Minibinder design against the ComE response regulator

The target was ComE, the response regulator of the competence regulon, from Streptococcus sp. DD10.

Target sequence: MDICILENSSFHSNCLEVSLKKIIDKHQLNNIQIQKYTNSKEILMNIEHHKYHHIYFLDIEMNATDANLIELNHFIRKSVPLAVIVIISHHTDYMPLFFEHLLASNHYIEKDCDQSQFDRRIEKILLNCL

Starting binder sequence: MTEREKLFDEKLKLVIEVYERMEKLYYENLEVIYTGSDPEKLEKFMEEYGKLYKELNRLQAETRKLQ

The two are predicted to dock like this:
């Protein structure tokens, strides 16, 4: 199983990777690889068709419209139909329910909570995918 | 091919079909989604897309259990 991180901030990308590695070590999970991307074009260029599930954490500040994120989600799902897509948003004023439905993501996380709460939500998602 | 593998492949095909319907519906309604030019059409789109989204989540969960 691959875990793919899309994040243009190296600080936030490294923080998420650290959180994931702690969870992987805590639960002694095997055969998990973490792939990090800074832009959606890298995902489009490197994605391969798989019938097994992979987890995509899309944690980016989009200069692009919501359309670019929705189109990326559709592309991922066409390539990896069982993908678990987790949107991580830095915008607290968003309408999460409407946006979650339009994105067709499996999970939507607002990054305005404390790190412990964020890590617990990530842990729950990861363990439910195993 | 076992019965489990046949069932997995059948359910995976259904997941793909739901995605294709959701993608088609999204692109057919781009103007309404991003401009709000027709509130009745937007509401109908959201209802239909929301049904597909729920079906997708259910089918994915069922299909993952078979792998």
């Amino acid at each position: 199983m691959d875990i793919c991180i899309l994040e243009n901030s190296s600080f936030h990308s490294n923080c998420l990777e650290v959180s994931l590695k702690k969870i992987i070590d805590k639960h002694q999970l095997n055969n998990i690889q973490i792939q990090k991307y800074t832009n959606s074009k890298e995902i489009l260029m490197n994605i391969e068709h798989h019938k097994y599930h992979h987890i995509y954490f899309l944690d980016i500040e989009m200069n692009a419209t919501d359309a670019n994120l929705i189109e990326l989600n559709h592309f991922i799902r066409k390539s990896v139909p069982l993908a678990v897509i987790v949107i991580i948003s830095h915008h607290t004023d968003y309408m999460p329910l409407f946006f979650e439905h339009l994105l067709a993501s499996n999970h939507y996380i607002e990054k305005d909570c404390d790190q412990s709460q964020f890590d617990r939500r990530i842990e729950k998602i990861l363990l439910n995918c195993l | 091919m076992t019965e489990r593998e046949k069932l997995f492949d059948e359910k995976l095909k259904l997941v793909i079909e739901v995605y294709e319907r959701m993608e088609k519906l999204y692109y057919e309604n781009l103007e309404v989604i991003y401009t709000g030019s027709d509130p009745e059409k937007l509401e109908k789109f959201m209802e239909e897309y929301g049904k597909l989204y729920k079906e997708l989540n259910r089918l994915q969960a069922e299909t993952r259990k078979l792998q």

All structures and binding outcomes described here were predicted by computation, and none was measured.

1. The first candidate changed the binder's L to Y at position 12 and Y to F at position 19, and computed binding went up. Both sat on helix 1. Y12 kept the leucine's contacts with target K51, P81 and L82. F19 gave up a hydrogen bond to target R77 but lay against H74 and K78 as well as R77. Broader packing may have helped, though neither mutation was tested alone. This became the running best.

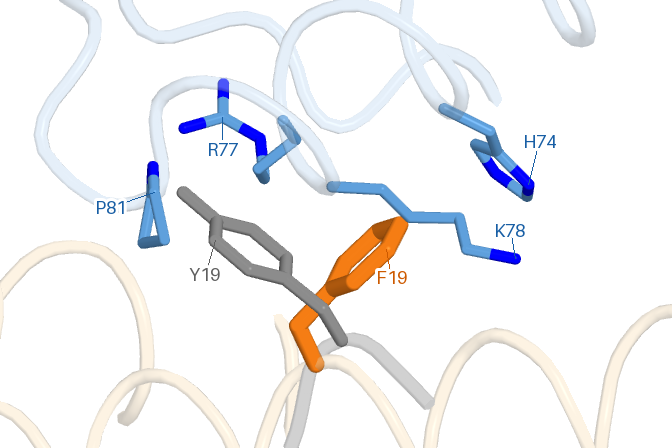
Y to F at position 19, with the old side chain gray, the new one orange, and target H74, R77, K78 and P81 blue. These views use one predicted model apiece and draw its polar contacts as dashes; the text goes by what most predictions agree on, which may be fewer bonds.

2. Mutating F to L at position 19 and E to L at position 23 left predicted affinity about the same. L19 touched target R77 and P81, while L23 met H74 and gave up the glutamate's salt bridge to K78. The new nonpolar contacts may have offset the losses. The running best was kept.

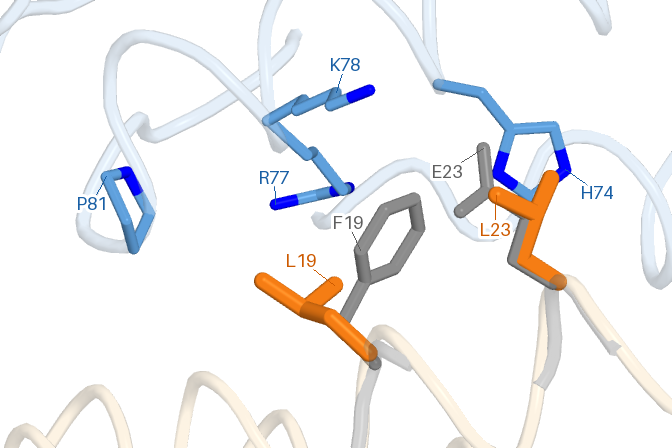
F to L at position 19 and E to L at position 23, beside target H74, R77, K78 and P81.

3. On helix 2, L to W at position 42 and Y to I at position 53 made little difference to computed binding. W42 reached target F98, where leucine had made no lasting contact. I53 stayed against target H101 and A104 but, lacking a hydroxyl, lost the hydrogen bond to the S105 backbone. Gain and loss possibly cancelled, and neither mutation was retained.

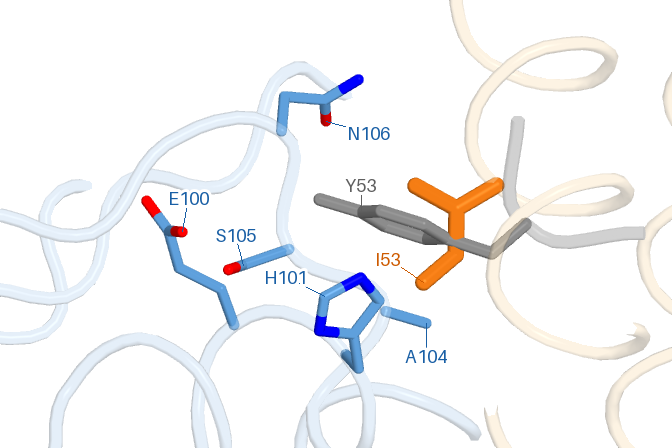
Y to I at position 53, with target E100, H101, A104, S105 and N106.

4. The pairing of F to Y at position 19 with Y to N at position 49 was disfavored by the calculation. Y19 touched only target R77. On helix 2, Y49 had rested against target H101 and L102 and hydrogen-bonded to H74 and the L102 backbone, whereas the shorter N49 only bonded to the H101 backbone. Thinner packing at both sites was a likely cause.

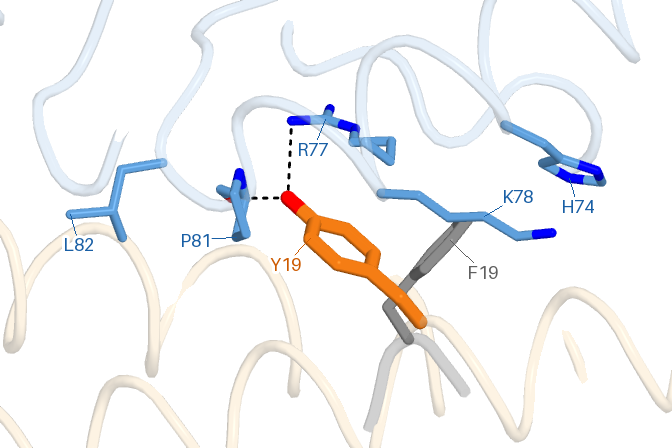
F to Y at position 19, near target H74, R77, K78, P81 and L82.

5. This candidate combined V to L at position 15, I to F at position 16, F to V at position 19 and R to E at position 64. Predicted affinity decreased. L15 kept the same partners, F16 moved from target P81 to K78, and V19 lost target H74. Near the end of helix 2, E64 hydrogen-bonded to target H53 but lost the arginine's packing against L82 and V84 and its bonds to the L82 and A83 backbone. Glutamate cannot donate hydrogen bonds to backbone carbonyls, which may have contributed.

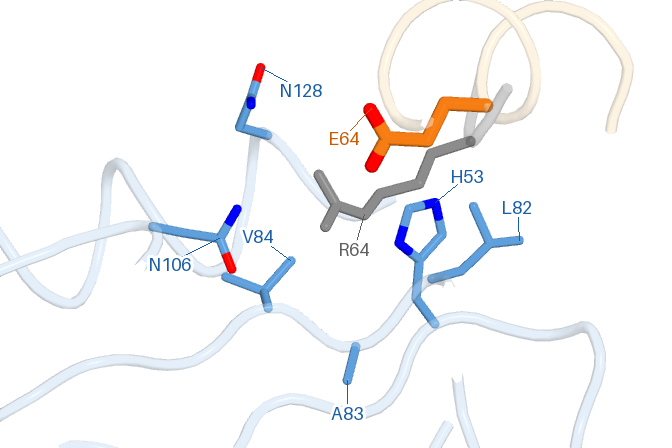
R to E at position 64, with target H53, L82, A83, V84 and N106.

6. Computed binding went down with Y to E at position 12 and Y to F at position 34. E12 kept target P81 but lost K51 and L82, and the binder's nearby F8 and V15 also shed contacts. F34 only grazed target I70, where tyrosine had rested on A67. A carboxylate probably suited the largely nonpolar P81 and L82 patch poorly.

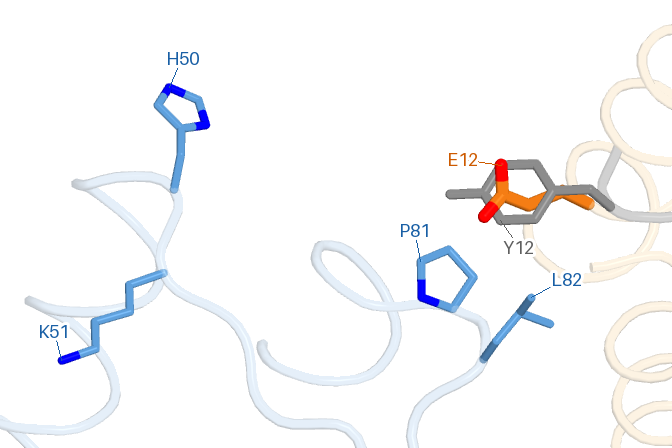
Y to E at position 12, beside target H50, K51, P81 and L82.

7. Changing Y to L at position 26 and I to M at position 33, both on helix 1, was predicted to diminish binding. L26 retained target H74 but no longer reached I70, while M33 met target L102 as isoleucine had. Losing the ring's reach may have outweighed the new contacts that binder Y34 made with target D66 and the A67 backbone.

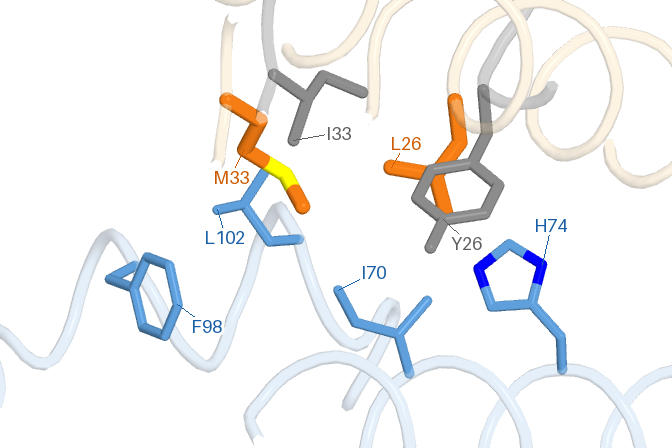
Y to L at position 26 and I to M at position 33, with target I70, H74, F98 and L102.

8. With L to Y at position 56 and T to I at position 63, predicted affinity decreased sharply. In the running best, these helix 2 residues lay against target R77 and L82, respectively. The candidate could not be placed reliably on the target, so crowding by the larger side chains remained only a guess.

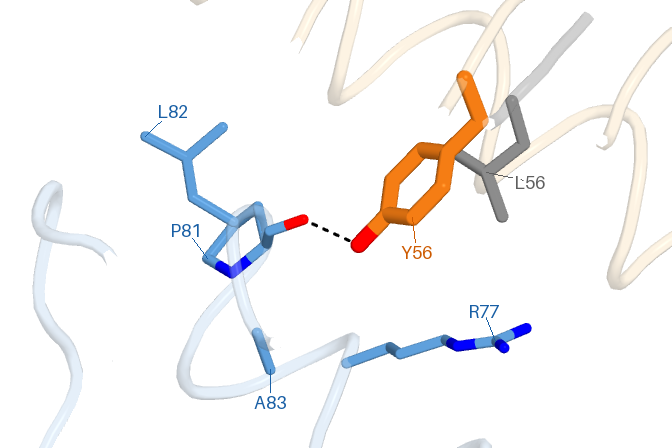
L to Y at position 56, with target R77, P81, L82 and A83.

9. The next candidate carried F to L at position 8, I to M at position 16, and Y to F at positions 26 and 49. It was strongly disfavored by the calculation. The binder settled in a different position, with L8 out of steady contact, M16 on target K78, and both new phenylalanines near target F99 and L103. F49 could not make the tyrosine's hydrogen bonds to target H74 and the L102 backbone. Those bonds may have helped align the binder, although any of the mutations could have driven the shift.

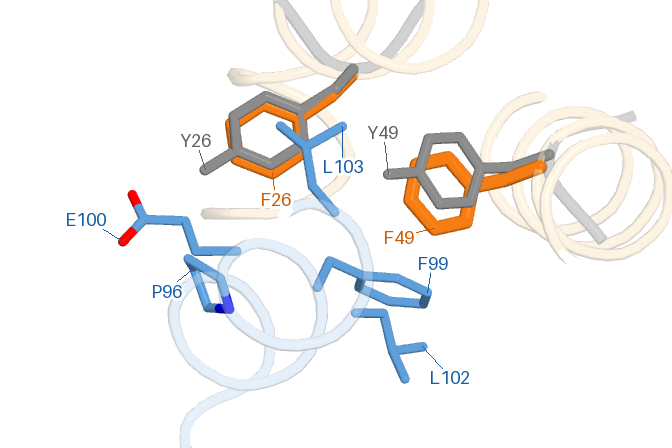
Y to F at positions 49 and 26, with the earlier binder overlaid on the candidate's pose, near target P96, F99, E100, L102 and L103.

10. Changing Y to Q at position 27 and Y to F at position 34 was predicted to boost binding. Neither residue at position 27 held a steady contact, while F34 added target I70 to the existing A67 contact. Elsewhere, binder E23 traded its salt bridge with target K78 for a hydrogen bond to H74. Better nonpolar packing was plausible, but F34 had scarcely reached I70 in candidate 6, so any benefit seemed to depend on context. This became the running best.

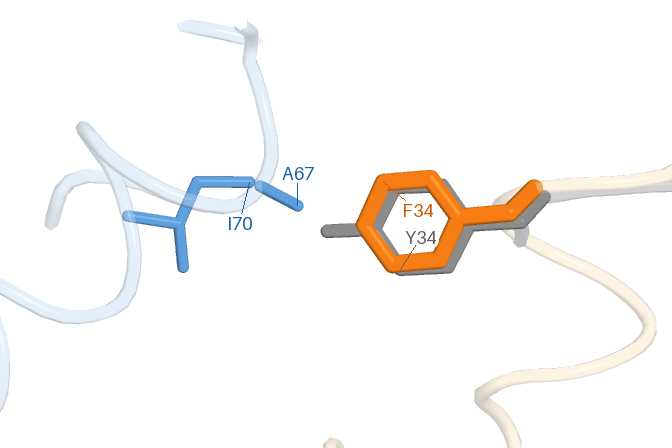
Y to F at position 34, beside target A67 and I70.

11. After mutation of Y to D at position 12 and V to I at position 15, computed binding went down steeply. Both original residues had covered target P81 and L82, and Y12 had also engaged K51 and the H50 backbone. No dependable bound arrangement emerged to explain the result. As in candidate 6, an acid at position 12 may have been a poor match for this patch.

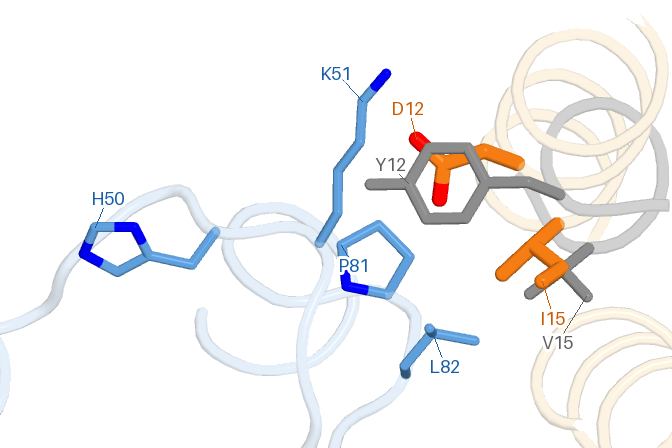
Y to D at position 12 and V to I at position 15, with target H50, K51, P81 and L82.

12. Mutating E to D at position 23 and R to W at position 64 greatly decreased predicted affinity. D23 touched target H74 without the glutamate's hydrogen bond. W64 kept target H53, V84 and a bond to the L82 backbone, but lost packing against L82 and the bond to the A83 backbone. Binder F34 also lost target I70, suggesting a looser fit at both ends of the interface.

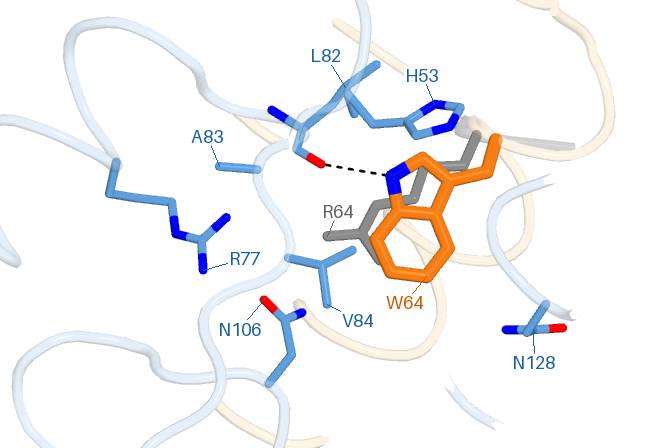
R to W at position 64, with target H53, R77, L82, A83, V84, N106 and N128.

13. This candidate repeated E to D at position 23 and R to W at position 64, adding L to K at position 30 and N to M at position 57. Predicted affinity increased. On helix 1, K30 formed a salt bridge with target E71, where leucine had had no steady partner, and binder Q27 bonded to E71 too. D23 now hydrogen-bonded to target H74 and paired with K78. M57 replaced a hydrogen bond to target N106 with packing, and W64 lay across H53, L82 and V84. Comparison with candidate 12 credited the reversal to K30 and M57 as a pair, perhaps because the new salt bridge steadied helix 1. All four mutations entered the running best.

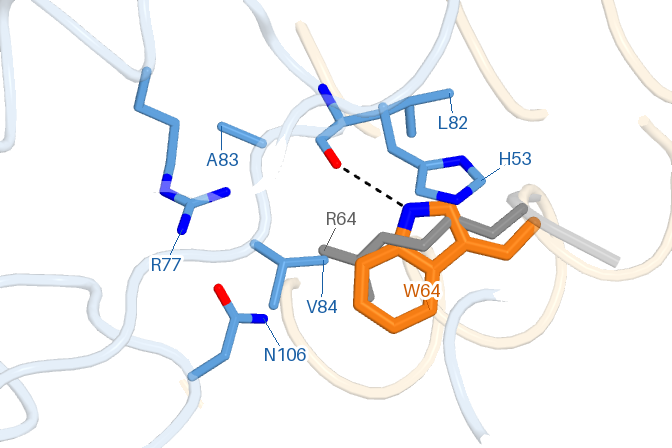
R to W at position 64, among target H53, R77, L82, A83, V84 and N106.

14. Together, D to N at position 9, Q to Y at position 27, K to R at position 41 and W to R at position 64 left computed binding essentially level. N9 lost a salt bridge to target K51, Y27 leaned on E71 instead of hydrogen-bonding to it, and position 41 stayed out of contact. R64 covered the same target residues as tryptophan, suggesting that either could serve there. The running best stood.

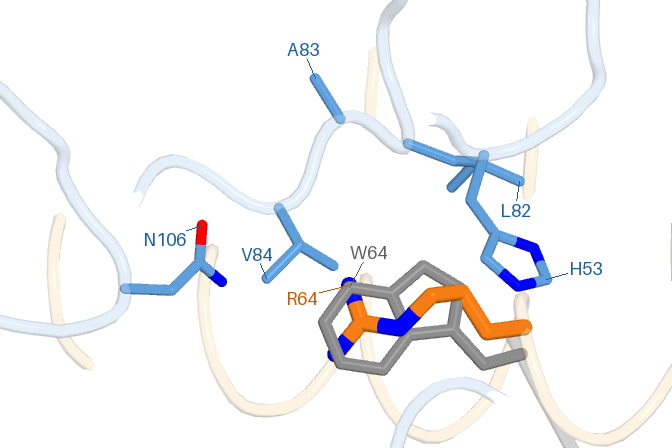
W to R at position 64, with target H53, L82, A83, V84 and N106.

15. The calculation disfavored F to L at position 34 combined with Y to N at position 49. L34 held target A67 but lost I70. N49 again offered only a bond to the target's H101 backbone, giving up the tyrosine's packing and its bonds to H74 and L102. The resemblance to candidate 4 pointed toward position 49, though neither candidate isolated it.

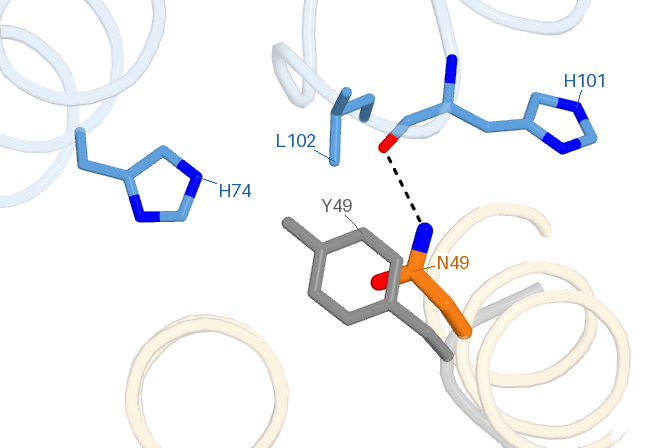
Y to N at position 49, beside target H74, H101 and L102.

16. Helix 2 received Y to M at position 49, G to L at position 50, M to Q at position 57 and T to N at position 63. Computed binding went down markedly. M49 kept only target H101, and L50 merely brushed that residue, as glycine had. Q57 made faint contact with target S105 and N106, while N63 stayed on L82. Losing the tyrosine's bonds and the methionine's packing against N106 offered a plausible explanation.

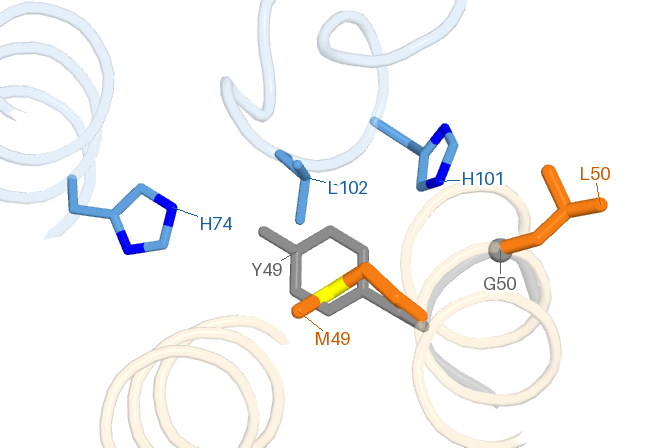
Y to M at position 49 and G to L at position 50, with target H74, H101 and L102.

17. The combination of F to L at position 8, I to E at position 16, M to E at position 22 and Y to M at position 53 was predicted to diminish binding severely. The binder shifted, and L8 and E16 lost target L82 and P81, respectively. M53 gave up target H101, A104 and the S105 backbone bond. E22 gained a hydrogen bond to target H74, apparently too little to replace the lost nonpolar contacts.

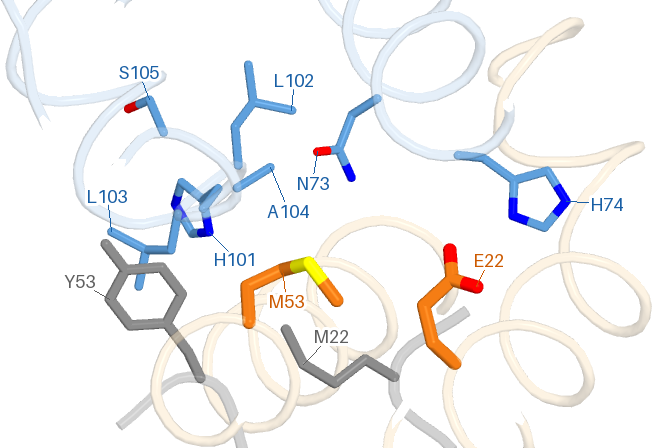
Y to M at position 53 and M to E at position 22, near target N73, H74, H101, L102, A104 and S105.

Candidate 13 was the best overall, with predicted affinity far above that of the starting binder. It carried Y12 and F19 from candidate 1, Q27 and F34 from candidate 10, and its own D23, K30, M57 and W64. Its interface was modelled with confidence.

Final binder sequence: MTEREKLFDEKYKLVIEVFERMDKLYQENKEVIFTGSDPEKLEKFMEEYGKLYKELMRLQAETWKLQ

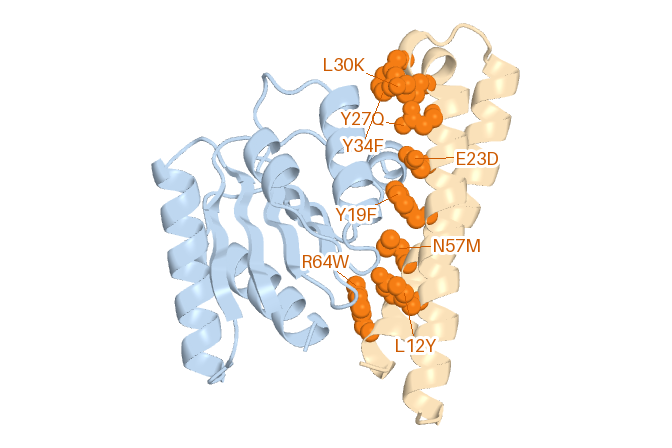
The whole final complex, with the target pale blue, the binder pale orange and the side chains that differ from the start as orange spheres.

The predictions favored nonpolar cover over target P81 and L82, supplied by binder F8, Y12, V15 and I16. Further along helix 1, they favored rings at position 19 against target H74, R77 and K78, at position 26 against I70 and H74, and at position 34 against A67 and I70. Leucine was tolerated at position 19 when paired with leucine at position 23. The preferred polar arrangement set binder D23 against target H74 and K78, and binder Q27 and K30 against target E71.

On helix 2, the predictions favored tyrosines at positions 49 and 53, which combined packing around target H101 with hydrogen bonds to the nearby backbone. Every candidate that replaced Y49 was disfavored, whereas isoleucine at position 53 was tolerated alongside W42. The preferred design also placed methionine at position 57 against target N106, and either tryptophan or arginine appeared to suit position 64 against H53, L82 and V84.

The calculation disfavored candidates with acids at binder positions 12, 16 or 64, smaller side chains at positions 8 or 26, or added bulk at positions 56 and 63 together. It also disfavored D23 with W64 unless K30 and M57 accompanied them. Every candidate carried several mutations, so these preferences applied to combinations and were less certain for any single residue.